Side-chain substitutions in a minibinder designed against a DpnII-like endonuclease domain

The target was a type II restriction endonuclease DpnII-like domain-containing protein from Streptococcus, with the sequence: MEFKAQATAPFIKDNWGIEVPVDKSERRFDVAVFSKDKHKLWLIETNYYGGGGSKLKAVAGEFTELSQFITKSTDDVNFVWVTDGQGWKTAHLPLAEAFGHITHVFNLDMLKQGYLHDLFR

The starting minibinder, of 83 residues, had the sequence: SAKEIMKRILKDAVKGNEIAKVKLYSYIGLGLGNPSEVKKEFESLSKKDRKKWLKKLKKENDWFSDILGDEDEDEIFDFDLDD

The site comprised a helical stretch of the target from H92 to G100, the strand and loop residues T83, D84 and T103 to N107, and a helix bearing D109, M110 and Y115. In the starting model, binder helix 2 and the loop after it placed K23, S26, Y27 and L30 around target F99. Binder helix 1 lay along target L93 to G100, helix 3 began beside target D109, and helix 5 covered target H92. All structures and binding effects described here were computed, and none was measured in the laboratory. Each variant was compared with its parent, the best design up to that point.

Y27→K/L30→S was predicted to impair binding severely. Binder Y27 had rested against target L95, A96 and F99 and hydrogen-bonded to the H92 backbone, while L30 had touched target T83, D84, L95, F99 and N107. Neither replacement kept a steady contact, and the binder adopted a different pose. A charged and a small polar side chain were probably poor covers for this largely nonpolar patch, although their effects could not be separated.

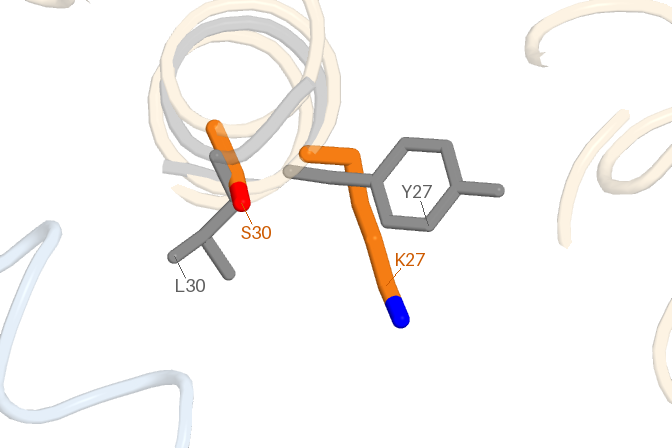
Y27→K/L30→S, with the old binder laid onto the new pose; old side chains are gray, new ones orange and target residues blue in the close-ups, though none of the last is near enough to appear here. The close-ups each come from a single predicted structure, whose polar contacts are dashed; the text counts only contacts that most of the models share.

M6→A/I19→V/K23→Y was also predicted to be highly damaging, and the variant could not be placed reliably on the target. In the parent, M6 had touched target A96, I19 had grazed T103, and K23 had lain along F99 and T103 while hydrogen-bonding to the F99 backbone. Shortening the methionine or exchanging the flexible lysine for a rigid ring could each have contributed. The starting design remained the parent.

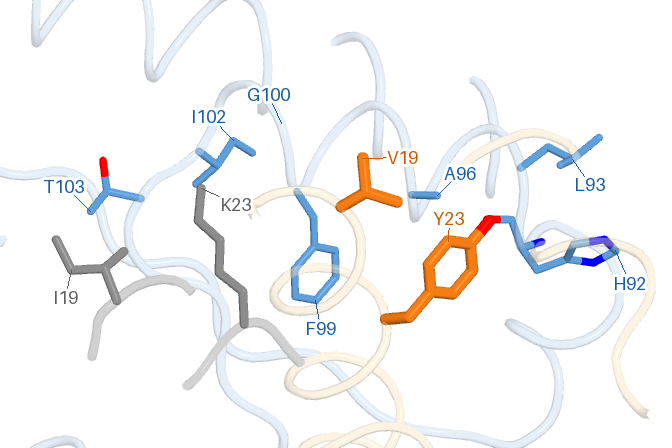
K23→Y and I19→V laid onto the parent's pose, near target F99, G100, I102 and T103.

I19→V alone was predicted to be tolerated, with essentially no change in binding. Valine, one carbon shorter, brushed target T103 just as isoleucine had. It was not retained, but the result pointed to M6→A, K23→Y or both as the likely cause of the preceding loss.

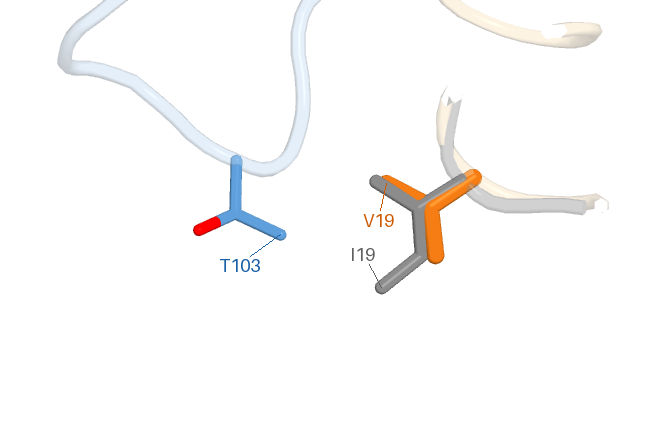
I19→V beside target T103.

A large loss of binding was predicted for Y27→D/G31→D/K39→S, for which no dependable pose emerged. The substitutions removed the aromatic ring lying over target L95, A96 and F99, a loop glycine whose backbone had bonded to target K89, and a lysine marginally touching target Y115. Burying aspartate against nonpolar residues is costly, and replacing glycine can restrict a loop, so either may have been involved.

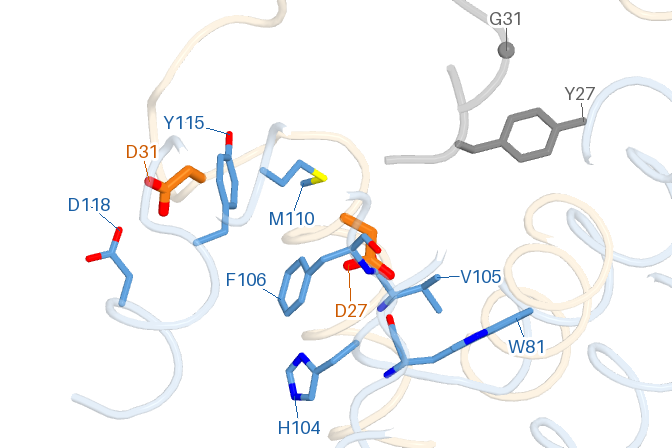
Y27→D and G31→D laid onto the parent's pose, with target residues including V105, F106, M110 and Y115.

S1→Q/L30→A/S36→I was predicted to impair binding greatly and likewise left the pose uncertain. Binder S1 had scarcely reached target E97, and S36 had bonded through its backbone to target D109. Alanine could not span the surface that L30 had covered between target D84 and F99, which was one plausible cause; another was the β-branched isoleucine near the start of helix 3.

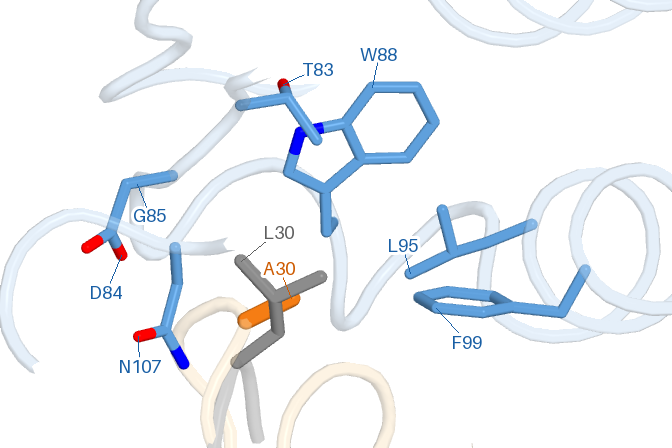
L30→A among target T83, D84, W88, L95, F99 and N107.

I9→V/L30→I was predicted to impair binding, though less drastically. V9 no longer reached target F99. I30 stayed against target L95, F99 and N107 and gained W88, but left T83 and D84. Binder K39 gained a hydrogen bond to target Y115, whereas the bonds from Y27 and W63 to target H92 and from G31 to target K89 disappeared. Both substitutions preserved hydrophobicity, suggesting that length or branching mattered at one or both positions.

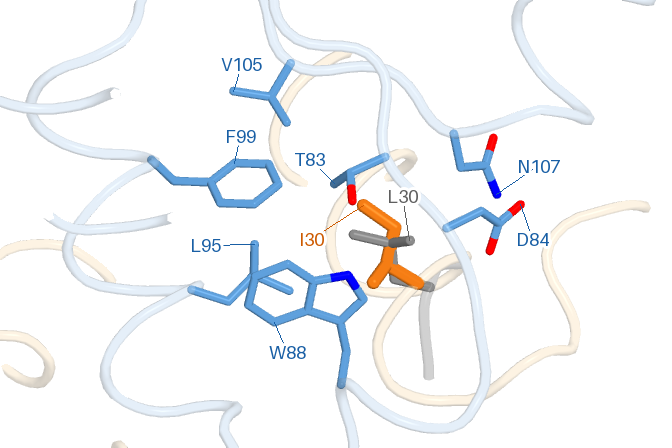
L30→I with target W88, L95, F99 and N107 among its neighbors.

For G29→I/I67→T, the prediction was severe damage, with no convincing placement of the binder. G29 had only just touched target N107, and a bulky side chain there may have crowded the end of helix 2. Threonine at position 67 offered less nonpolar surface to target H92 and L93 than isoleucine had. Neither explanation was isolated.

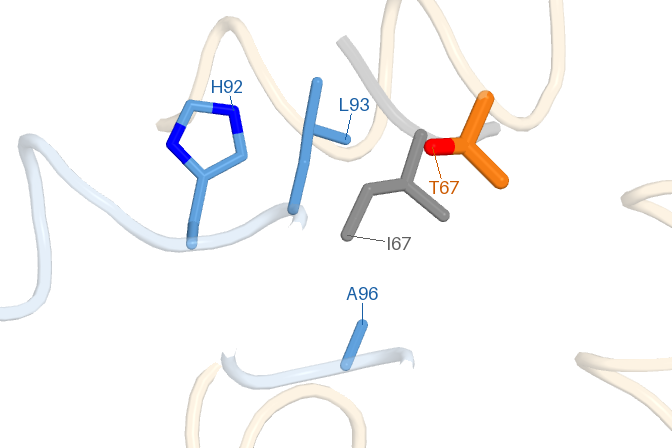
I67→T laid onto the parent's pose, beside target H92, L93 and A96.

P35→S was predicted to improve binding. At the start of binder helix 3, proline had simply rested against target N107, D109 and M110. Serine stayed in contact with D109 and M110, and added a side-chain hydrogen bond to N107 and a backbone bond to D109. Unlike proline, serine has both a hydroxyl and a free backbone NH, which probably suited this polar edge of the site. Binder V22 and Y25 also came against target M110 and K23 bonded to the target I102 backbone, although the bonds from S26 to target V105 and from G31 to target K89 were lost. This variant became the parent.

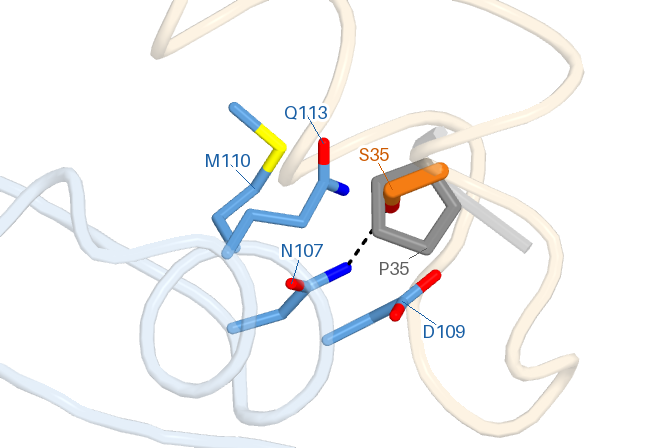
P35→S beside target N107, D109, M110 and Q113.

Y27→L was predicted to be damaging and was not kept. Leucine preserved the nonpolar contacts with target L95, A96 and F99, but lacked the hydroxyl that had bonded to the H92 backbone. Binder I9 also parted from target F99, W63 left target W88, and S26 lost its bond to the target N107 backbone. In this parent, nonpolar contact alone apparently did not make up for the tyrosine.

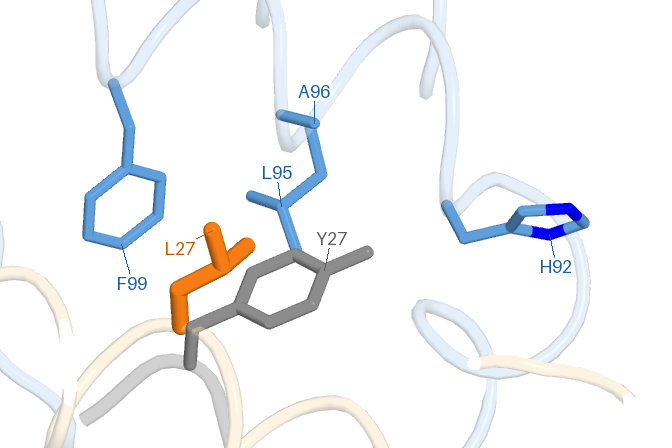
Y27→L facing target H92, L95, A96 and F99.

L32→V was predicted to be neutral. This binder loop residue exchanged a glancing contact with target Q86 for an equally faint one with K89, consistent with a peripheral position. The parent was unchanged.

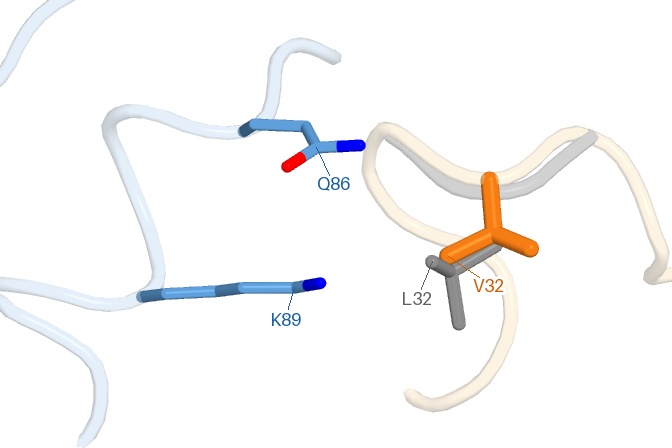
L32→V near target Q86 and K89.

S26→A/Y27→L/S36→A was predicted to be advantageous. A26 remained against target F99 and F106 and kept its backbone bond to N107, giving up the bond made by the serine hydroxyl. L27 touched target L95 and F99, while A36 lost the backbone bond to target D109 and only grazed D109 and Q113. Binder L30 gained target W88, and the S35 hydroxyl switched from target N107 to D109. Because Y27→L alone had been unfavorable, one or both alanines presumably offset it or changed its setting. Alanine favors helices and has no hydroxyl to bury, but the contacts did not establish the cause. All three substitutions were carried forward.

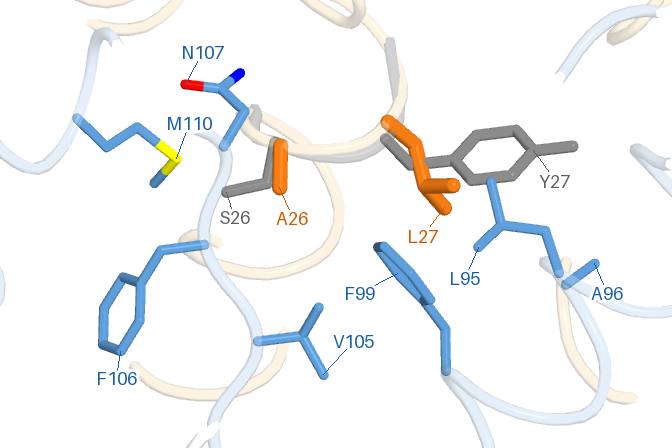
S26→A and Y27→L with target L95, F99, F106 and N107.

L27→N was predicted to impair binding sharply. Asparagine, similar in size to leucine but polar, retained target F99 and lost L95. The backbone bond from binder A26 to target N107 also disappeared, and new contacts from M6 to target A96 and W63 to target W88 did not compensate. This single substitution supported the inference that position 27 needed a hydrophobic side chain.

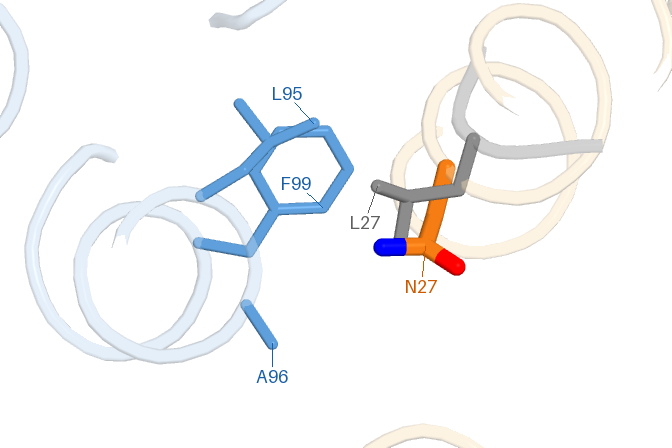
L27→N beside target L95, A96 and F99.

L30→Y was predicted to be strongly damaging. In this parent, leucine touched target D84 and W88; tyrosine additionally reached T83, L95, F99 and N107 and hydrogen-bonded to the F106 backbone. However, binder Y25 and S35 lost target M110, and A26 lost target F106. The larger ring may have gained its contacts by displacing neighboring parts of the binder.

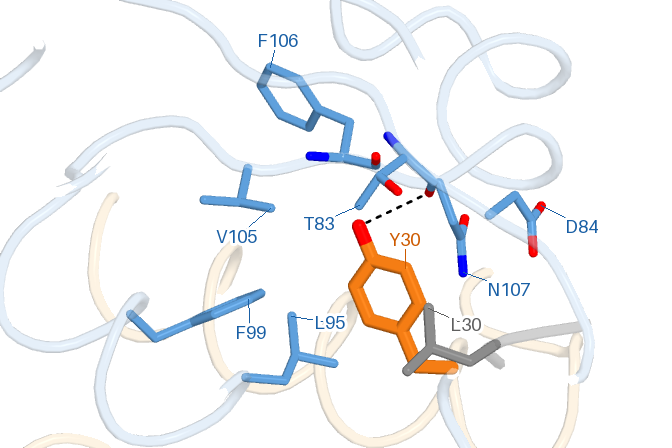
L30→Y among target T83, D84, L95, F99, F106 and N107.

V22→L/I67→E was predicted to impair binding heavily, leaving no trustworthy model of the complex. V22 had fitted against target F106, M110 and Y115, where leucine may have been too large. I67 had lain against target H92, and glutamate would bring a charge close to the nonpolar L93 and A96. Either could have accounted for the outcome.

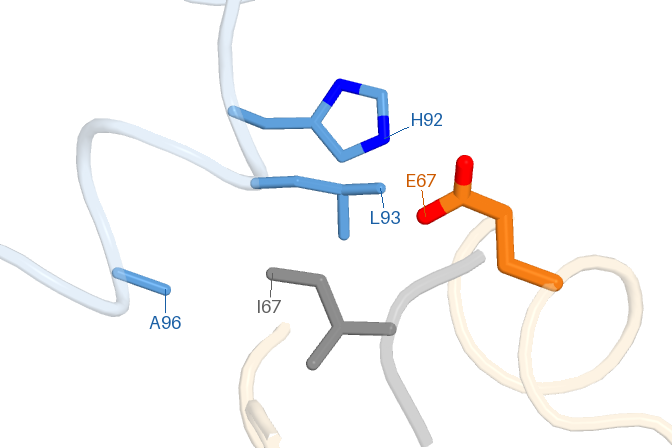
I67→E laid onto the parent's pose, near target H92, L93 and A96.

Improved binding was predicted for I5→V/W63→F. V5 kept target G100 but no longer touched E97. Whereas W63 had contacted only target H92, F63 also reached L95 and A96, suggesting that the smaller, wholly nonpolar ring sat more closely against the target helix. Binder A2 gained target E97, A36 settled against target Q113, and the S35 hydroxyl returned from target D109 to N107. The two substitutions were not tested separately, and both passed into the new parent.

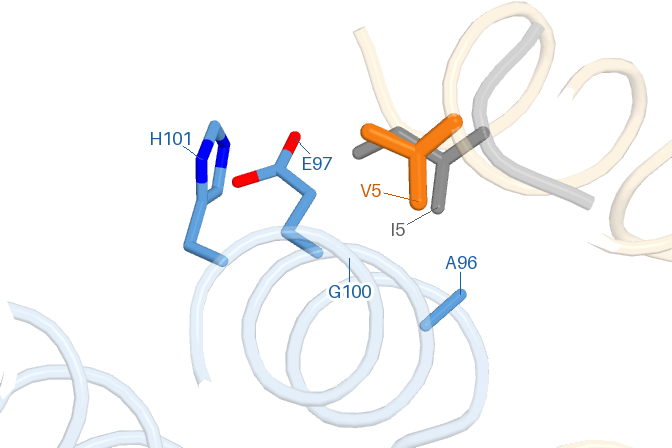
I5→V with target A96, E97, G100 and H101.

K3→A was predicted to cause a large loss of binding. Neither residue made steady contact with the target, so direct interactions did not explain the result. Elsewhere, binder L30 gained target T83, L95 and N107, while A2 left target E97 and the backbone bonds from A26 to target N107 and G31 to target D84 were lost. An indirect effect on helix 1 or the overall charge was possible.

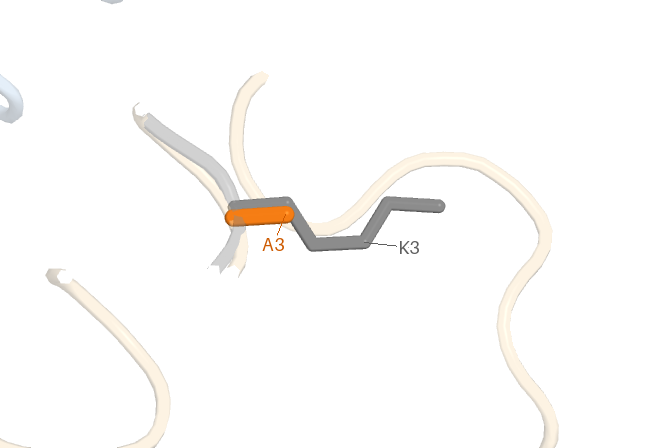
K3→A, with no target residue close enough to be drawn.

K39→R was predicted to be highly damaging as well. Lysine had made only slight contact with target Y115, whereas arginine formed a salt bridge with D109. Although binder L30 gained contacts, V22 lost target M110, K23 lost its bond to the target I102 backbone, and A26 lost target F106. The new ion pair may have come at the expense of the fit of helix 2.

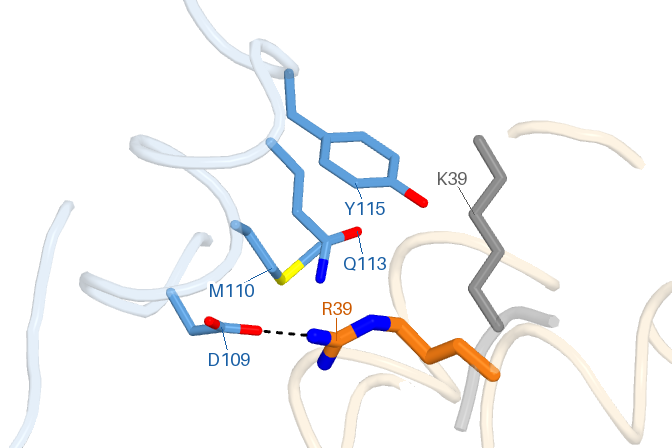
K39→R near target D109, M110, Q113 and Y115.

A2→M/K23→R/A26→V was predicted to impair binding markedly. M2 touched target A96 in place of L93 and E97. R23 kept the hydrogen bonds to the target F99 and I102 backbones, but not the lysine's close fit along F99, T103 and V105. V26 touched more of the target, adding V105, yet lacked the backbone bond to N107. Binder F63 and I67 also lost target A96 and L93, respectively. All three replacements were larger and may together have held the surfaces apart.

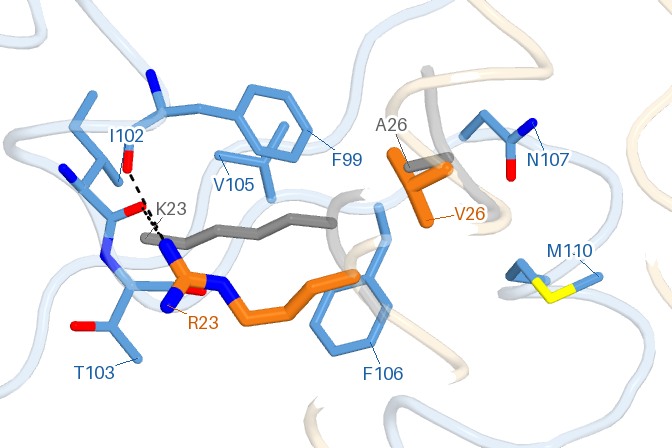
A26→V and K23→R with target F99, I102, T103, V105, F106 and N107.

K52→E was predicted to leave binding about the same. Neither side chain at this position in binder helix 4 contacted the target steadily, which was consistent with tolerance of the charge reversal. It was not retained.

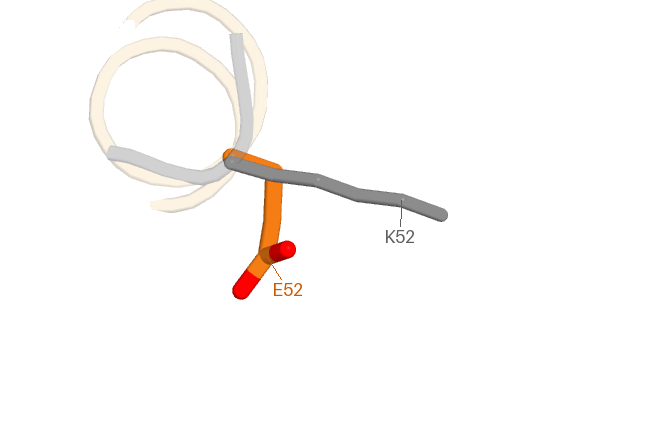
K52→E, with no target residue near enough to be shown.

The best design overall carried I5→V/S26→A/Y27→L/P35→S/S36→A/W63→F. It was predicted to bind far better than the starting design, with a confidently modelled interface, and its sequence was: SAKEVMKRILKDAVKGNEIAKVKLYALIGLGLGNSAEVKKEFESLSKKDRKKWLKKLKKENDFFSDILGDEDEDEIFDFDLDD

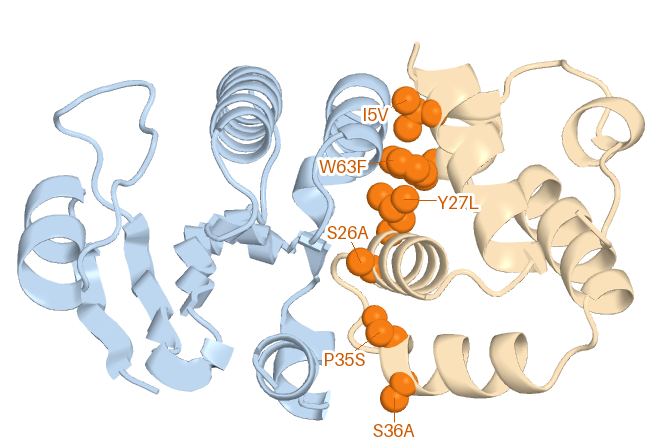
The final complex, with the target pale blue, the binder pale orange and side chains that differ from the start shown as orange spheres.

Taken together, the predictions favored a close hydrophobic fit around target L95 and F99, bordered by hydrogen bonds. Binder position 27 needed a hydrophobic side chain, with leucine favorable only alongside A26 and A36, and leucine was preferred at position 30. The best model placed V22 and the small A26 against target F106 and M110, K23 within bonding reach of the target F99 and I102 backbones, and the G31 backbone against target D84 and Q86. F63, D66 and I67 covered target H92, with the compact A2 and V5 further along the same target helix, although most of these preferences rested on combined substitutions. The clearest individual gain came from serine at position 35, bonding to target N107 and D109. The predictions disfavored polar or charged replacements at position 27, tyrosine at 30, arginine at 39 and alanine at 3, and, less conclusively, small residues at 30, polar ones at 67 and added bulk in helix 2. An extra hydrogen bond or salt bridge was not favored when helix 2 lost its contacts with target F106 and M110.